# Side-chain changes at the interface of a minibinder with BolA

The target is the DNA-binding transcriptional regulator BolA from a Porticoccaceae bacterium.

Target sequence: MKEPVKNKIVERLTEEFNPDFLEVINESSSHSVPLGSESHFKVILVSESFVGLNLVQRHRRVYSALSHEMENQIHALTMQTLAPKEWEDQGLKIHNSPVCLSEKV

Starting binder sequence: MKSKKQAKKDAEEALRLLKEIQKAVGSQNPFYGEVVNELMELVSDFFKEGPNPAIAASLRELLVLNMKKFGQYMSPPVKKKFEKVIEILKRQQ

Modelled complex:
Amino acid sequence: MKEPVKNKIVERLTEEFNPDFLEVINESSSHSVPLGSESHFKVILVSESFVGLNLVQRHRRVYSALSHEMENQIHALTMQTLAPKEWEDQGLKIHNSPVCLSEKV
Amino acid sequence: MKSKKQAKKDAEEALRLLKEIQKAVGSQNPFYGEVVNELMELVSDFFKEGPNPAIAASLRELLVLNMKKFGQYMSPPVKKKFEKVIEILKRQQ
């Protein structure tokens, strides 16, 4: 099986958050680790589960969902945790030059 | 009870220390620099939301967990800065 740790992360996060969007990126190859290593991950997770939660609460939920993997396989984890409306607004800001749109005098 | 001015000073000190940590750790491993940037975002968000003891405790736990993960890449002065950030958060209500 190729990428067993990545696949486990996808499975865990899908079960816990039923996400609108999930991307799990193995970032290990950009570090001094053996080829094929699965120790450094970036996660982009969009879920209704994050509505009403602040960033600290969202991060805690993700770390809890991956607690087994964090103890055993994952050396470093970064994440972006968004509610679906925030994801839509982020796309709009990118398209419409967010600084002008959000900070107009 | 902490004033809005003292909370702003605490936030500024914590974020300044985290920026110094980010530069030190990131020069050795860019991915851990990214992790510290995320911790900076969490700390910034926490202070914007105002004091909440449960959220402060959760944030401190996330900091401790990440210090355990990449503390081996920190010199003793850098570790001391990280511990100071945790102490600043411990003082939050």

Every structure and outcome here reflects a computed view of the interface, not a laboratory measurement.

## The helical face around target Arg60 and Tyr63

The first design changes binder Asp45 to Asn and Ser58 to Asp, and its predicted binding is better than that of the starting sequence. Position 45, on the binder's second helix, goes from resting against target Leu55 to grazing Leu55 and Asn54. On the third helix, Asp58 keeps the serine's contact with target Arg60 and adds a salt bridge. That charge pairing may help, although neither change is tested alone. Both carry forward into the baseline, the best design so far.

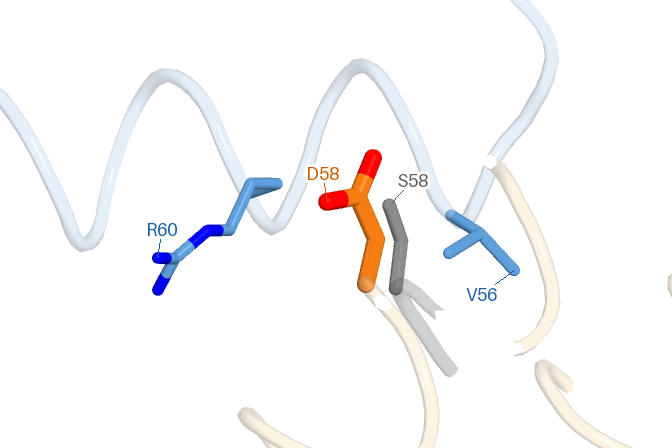
Ser58 to Asp near target Val56 and Arg60, with the old side chain gray, the new one orange and target residues blue. Throughout, dashed lines are the polar contacts of just the one model drawn; a bond that most other predictions lack is treated as absent in the text.

Changing Leu65 to Val and Asn66 to Gly, on the third helix, has a strongly unfavorable predicted effect. Val65 still meets target Tyr63, but Gly66 loses the asparagine's hydrogen bond to it. Glycine also tends to destabilize helices, so either effect may contribute.

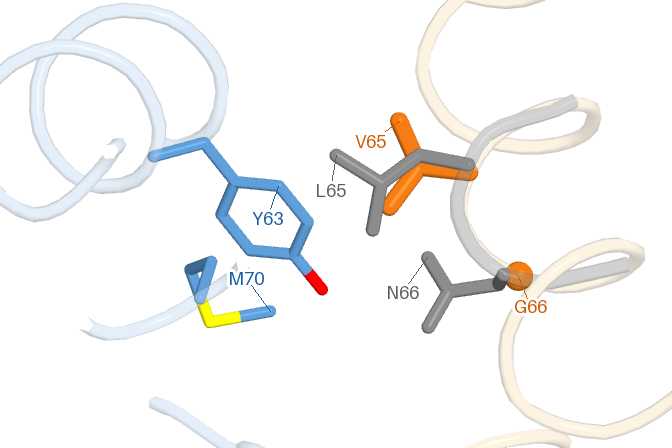
Leu65 to Val and Asn66 to Gly, with target Tyr63 and Met70.

The binder with Glu49 to Ser is predicted to match the baseline. The glutamate, on the second helix, hydrogen-bonds to target Asn54, whereas the shorter serine makes no lasting contact. This bond appears dispensable, but the baseline keeps Glu49.

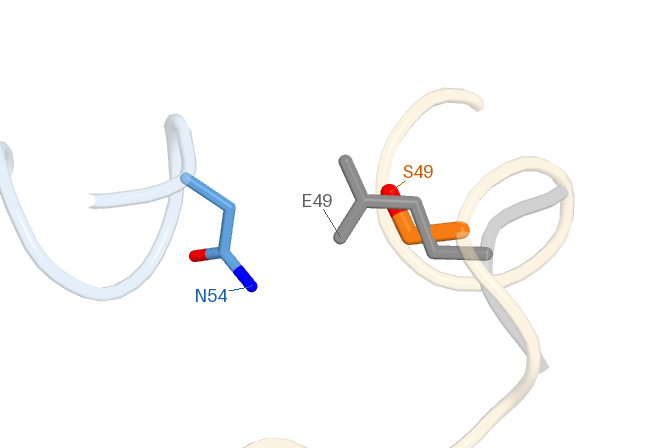
Glu49 to Ser beside target Asn54.

With Glu41 to Ala, Leu62 to Ser and Asn66 to Met, modelled association is heavily disfavored relative to the baseline, and no reliable binding arrangement emerges. In the baseline, Glu41 lies against target Leu55, Leu62 against Arg60 and Tyr63, and Asn66 bonds to Tyr63. Losing nonpolar bulk and a hydrogen bond together is a plausible cause.

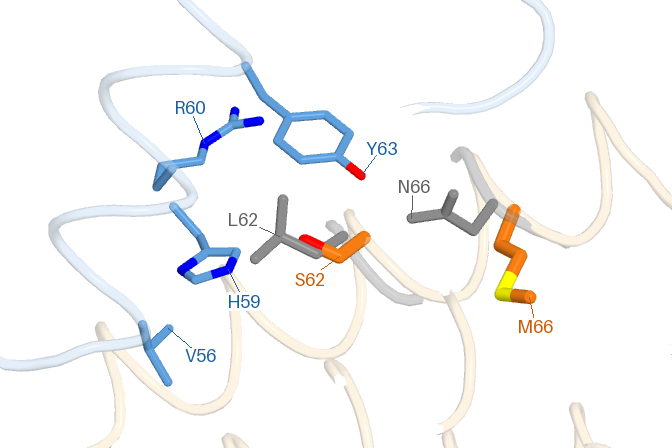
Leu62 to Ser and Asn66 to Met, overlaid on the earlier pose, with target Val56, His59, Arg60 and Tyr63.

Predicted binding after Leu42 to Phe and Asp58 to Pro is far worse than the baseline's, and the binder's placement is uncertain. Leu42, on the second helix, fits against target Leu55, Val56 and His59, where a rigid ring may be too large. Proline removes a charge facing Arg60 and may distort the third helix.

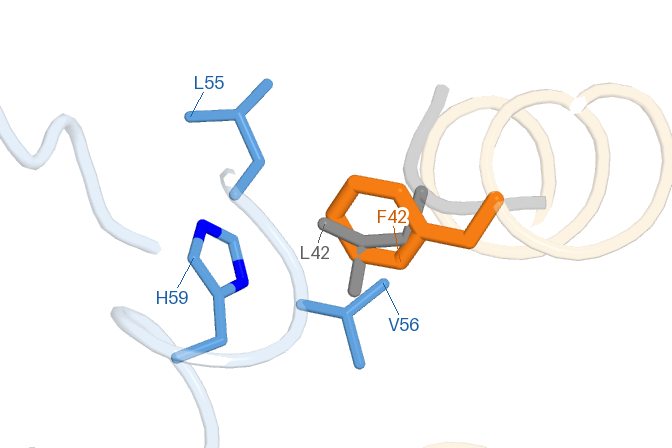
Leu42 to Phe, with target Leu55, Val56 and His59.

## The target's strands and the neighboring helix

The computed effect of Phe31 to Leu with Ile55 to Met is unfavorable. Phe31, on the second helix, spans target loop residues Glu27 and His31 and strand residues His40, Phe41, Ala76, Leu77 and Thr78. Leucine retains only Glu27 and His40. On the third helix, Met55 trades target Val56 and Gln57 for Asn54. Binder Val35 gains target Ala76, but binder Glu61 loses its salt bridge to Arg60, so the cost could arise in several places.

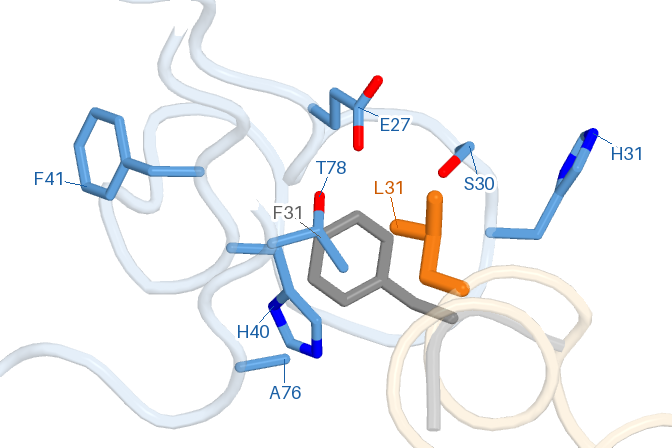
Phe31 to Leu, with target residues including Glu27, His40, Phe41 and Thr78.

The binder with Phe31 to Gln, Glu34 to Tyr and Leu42 to Thr is predicted to underperform the baseline badly and has no dependable docked position. Tyrosine removes a negative charge close to target Glu27, which might otherwise help. However, the other changes put polar groups at two hydrophobic contacts, probably outweighing any relief.

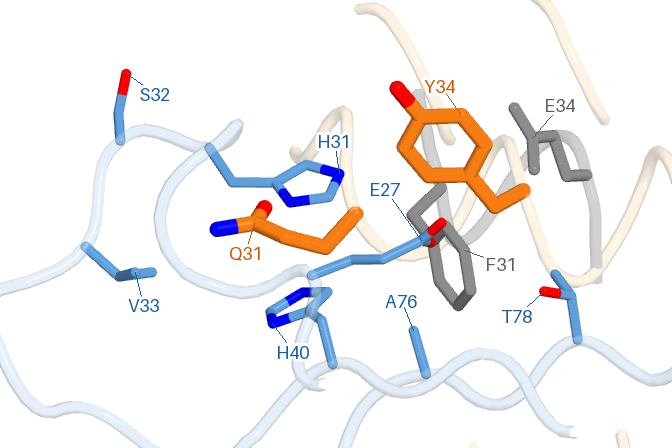
Phe31 to Gln and Glu34 to Tyr, with target residues including Glu27, His31, His40 and Thr78.

For the binder carrying Glu61 to Ala, predicted association is on par with the baseline. Alanine gives up the glutamate's salt bridge and only brushes target Arg60. Binder Asp58 remains available to pair with that arginine, which may explain the tolerance. Glu61 stays for now.

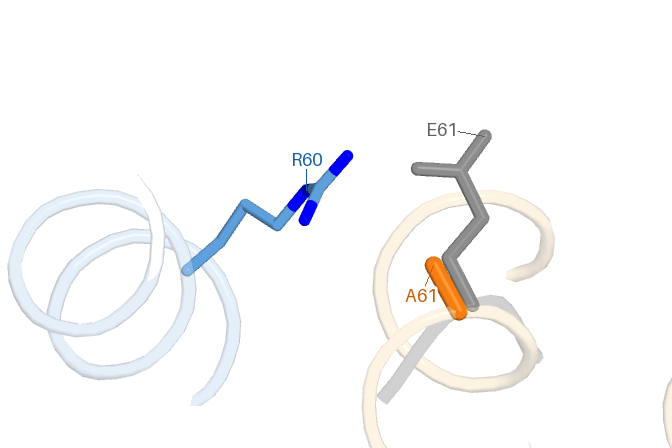
Glu61 to Ala beside target Arg60.

Modelled binding after Phe31 to Arg, Leu42 to Glu and Leu62 to Met is much worse than the baseline's, with no trustworthy complex. Methionine is a mild replacement beside target Arg60 and Tyr63. The new charges are likelier culprits, since burying them against the strands and target Leu55 and Val56 would mean stripping away their water.

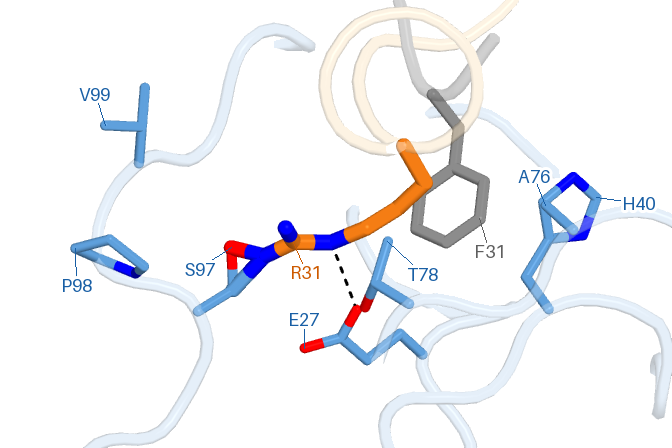
Phe31 to Arg, with target residues including Glu27, His40, Ala76 and Thr78.

Changing Asp58 to Gly has essentially no predicted effect and is not retained. Glycine forms no salt bridge and only skims target Val56 and Arg60. Binder Glu61 loses its packing against Arg60 but still supplies a negative charge there, suggesting that either acid can cover for the other.

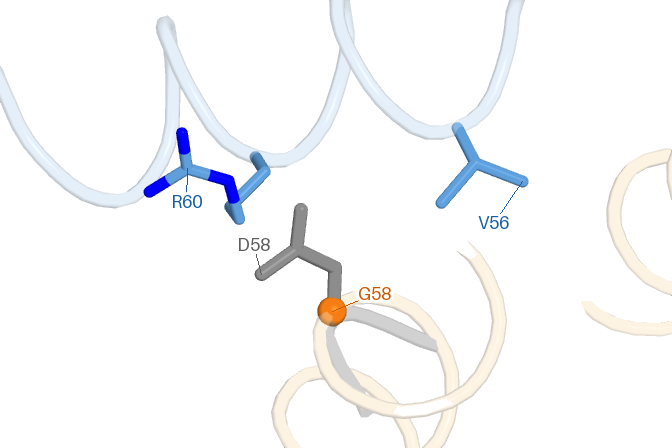
Asp58 to Gly, with target Val56 and Arg60.

The binder with Phe31 to Met, Ile55 to Thr and Glu61 to Ala is predicted to outbind the baseline. In this model, Met31 packs only against target His40, Thr55 keeps Val56 but loses Gln57, and Ala61 scarcely reaches Arg60. Binder Val35 gains target Ala76. These mostly reduced contacts do not explain the improvement, and Ala61 alone was neutral. All three changes enter the baseline.

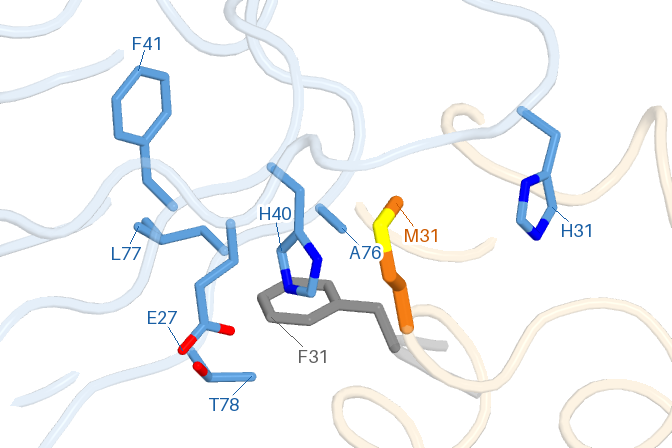
Phe31 to Met, with target Glu27, His31, His40, Phe41, Ala76, Leu77 and Thr78.

## The third helix and the flanking contacts

With Asn66 to Ile, computed association is disfavored relative to the baseline. Isoleucine touches target Tyr63 but cannot hydrogen-bond to it. Elsewhere, binder Met31 gains target Phe41 and Leu77, and binder Glu38 gains packing against Met79, while Val35 loses Ala76. The decline despite these gains suggests that position 66 needs its polar group.

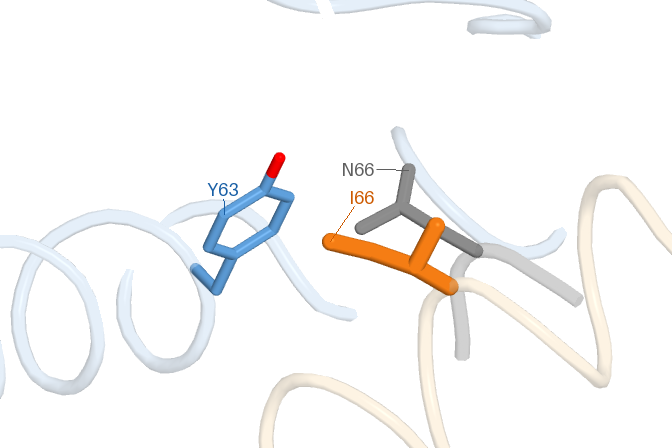
Asn66 to Ile beside target Tyr63.

Predicted binding after Phe46 to Tyr, Asp58 to Lys and Lys69 to Pro falls far below the baseline's, and the model finds no convincing arrangement. Phe46 has only marginal contact with target Val56, but Lys58 would bring a like charge toward Arg60. Proline may disrupt the helix and removes Lys69, which hydrogen-bonds to the backbone of target Met70 and Ile74 and lies against Met70 and His75.

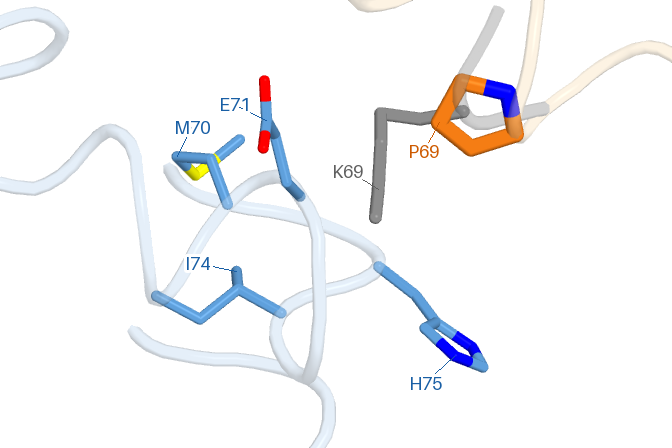
Lys69 to Pro, overlaid on the earlier pose, with target Met70, Glu71, Ile74 and His75.

The predicted effect of Asp58 to Asn is strongly unfavorable. Asparagine is nearly the same size and still meets target Arg60, but the salt bridge disappears. Glycine was tolerated here while Glu61 was present. With alanine now at 61, the likely difference is that neither position offers Arg60 an acid.

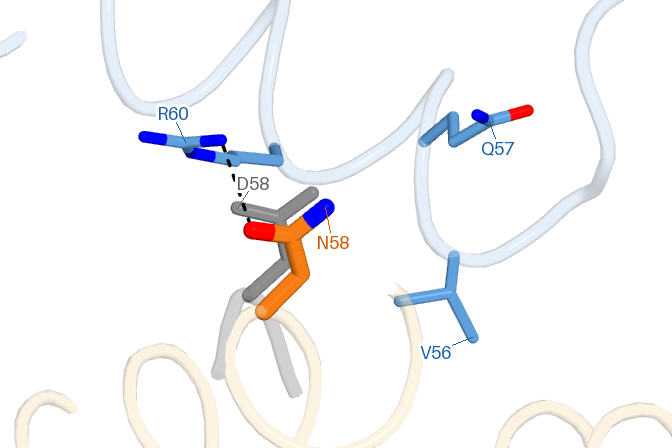
Asp58 to Asn, with target Val56, Gln57 and Arg60.

The binder with Leu62 to Ile is expected to outbind the baseline. Isoleucine preserves the contacts with target Arg60 and Tyr63 and adds His59. Binder Met31 also gains target Phe41, and binder Leu65 gains Met70. Because the two side chains are isomers, the benefit probably comes from shape, with branching nearer the backbone suiting this surface. Ile62 is carried forward.

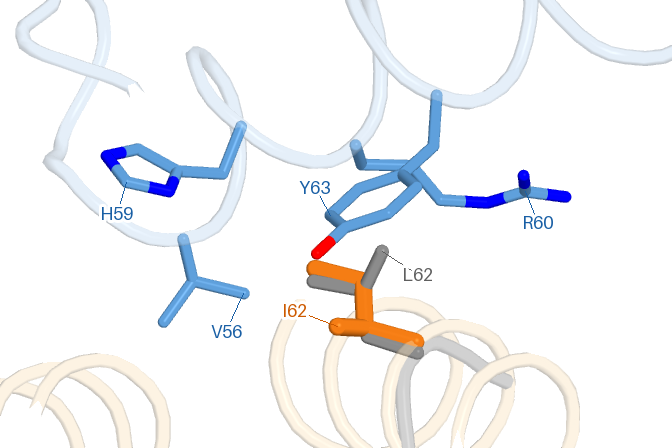
Leu62 to Ile, with target Val56, His59, Arg60 and Tyr63.

For the binder carrying Glu49 to Gln, modelled association is level with the baseline. Glutamine loses the contact with target Asn54, and binder Met31 no longer touches Phe41. As with serine, position 49 seems to matter little, and Glu49 remains.

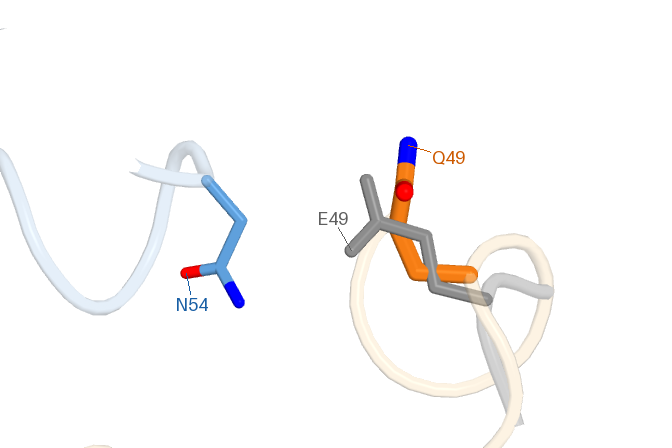
Glu49 to Gln beside target Asn54.

Predicted binding after Met31 to Val and Leu42 to Ala is far worse than the baseline's, with no well-defined complex. In the baseline, Met31 now covers target His31, His40, Phe41 and Ala76 through Thr78, while Leu42 meets Leu55, Val56 and His59. Both replacements are nonpolar but shorter, and probably leave gaps.

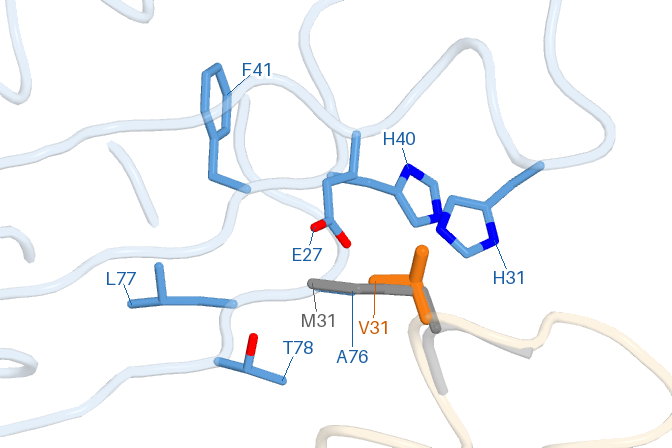
Met31 to Val, overlaid on the earlier pose, with target residues including His31, His40, Phe41 and Thr78.

## What the target asks of a binder

The best design overall carries Met31, Asn45, Thr55, Asp58, Ala61 and Ile62. Its interface is modelled with confidence, and its predicted binding is far better than that of the starting sequence.

Final binder sequence: MKSKKQAKKDAEEALRLLKEIQKAVGSQNPMYGEVVNELMELVSNFFKEGPNPATAADLRAILVLNMKKFGQYMSPPVKKKFEKVIEILKRQQ

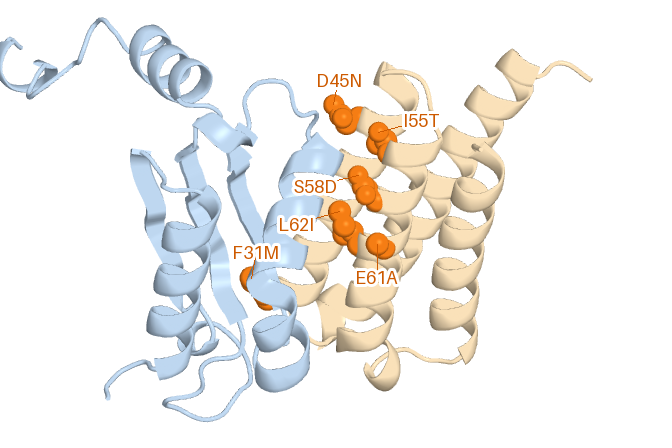
The final complex, with the target pale blue, the binder pale orange and side chains that differ from the start as orange spheres.

The predictions favor nonpolar side chains of suitable shape at three binder positions: methionine or phenylalanine at 31 against the target's strands, leucine at 42 against Leu55, Val56 and His59, and isoleucine at 62 against His59, Arg60 and Tyr63. The evidence for 31 and 42 comes only from combined changes.

They also favor an acid facing target Arg60, supplied by Asp58 in the final design, and Asn66 as a hydrogen-bond partner for Tyr63. Binder Glu38 and Lys69 bond to the target's backbone, though neither is tested alone. Position 49 appears permissive.

The changes to avoid, on these predictions, are leaving Arg60 without an acid, removing the polar group at 66, and probably placing short, polar or charged residues at 31 and 42 or proline in the third helix.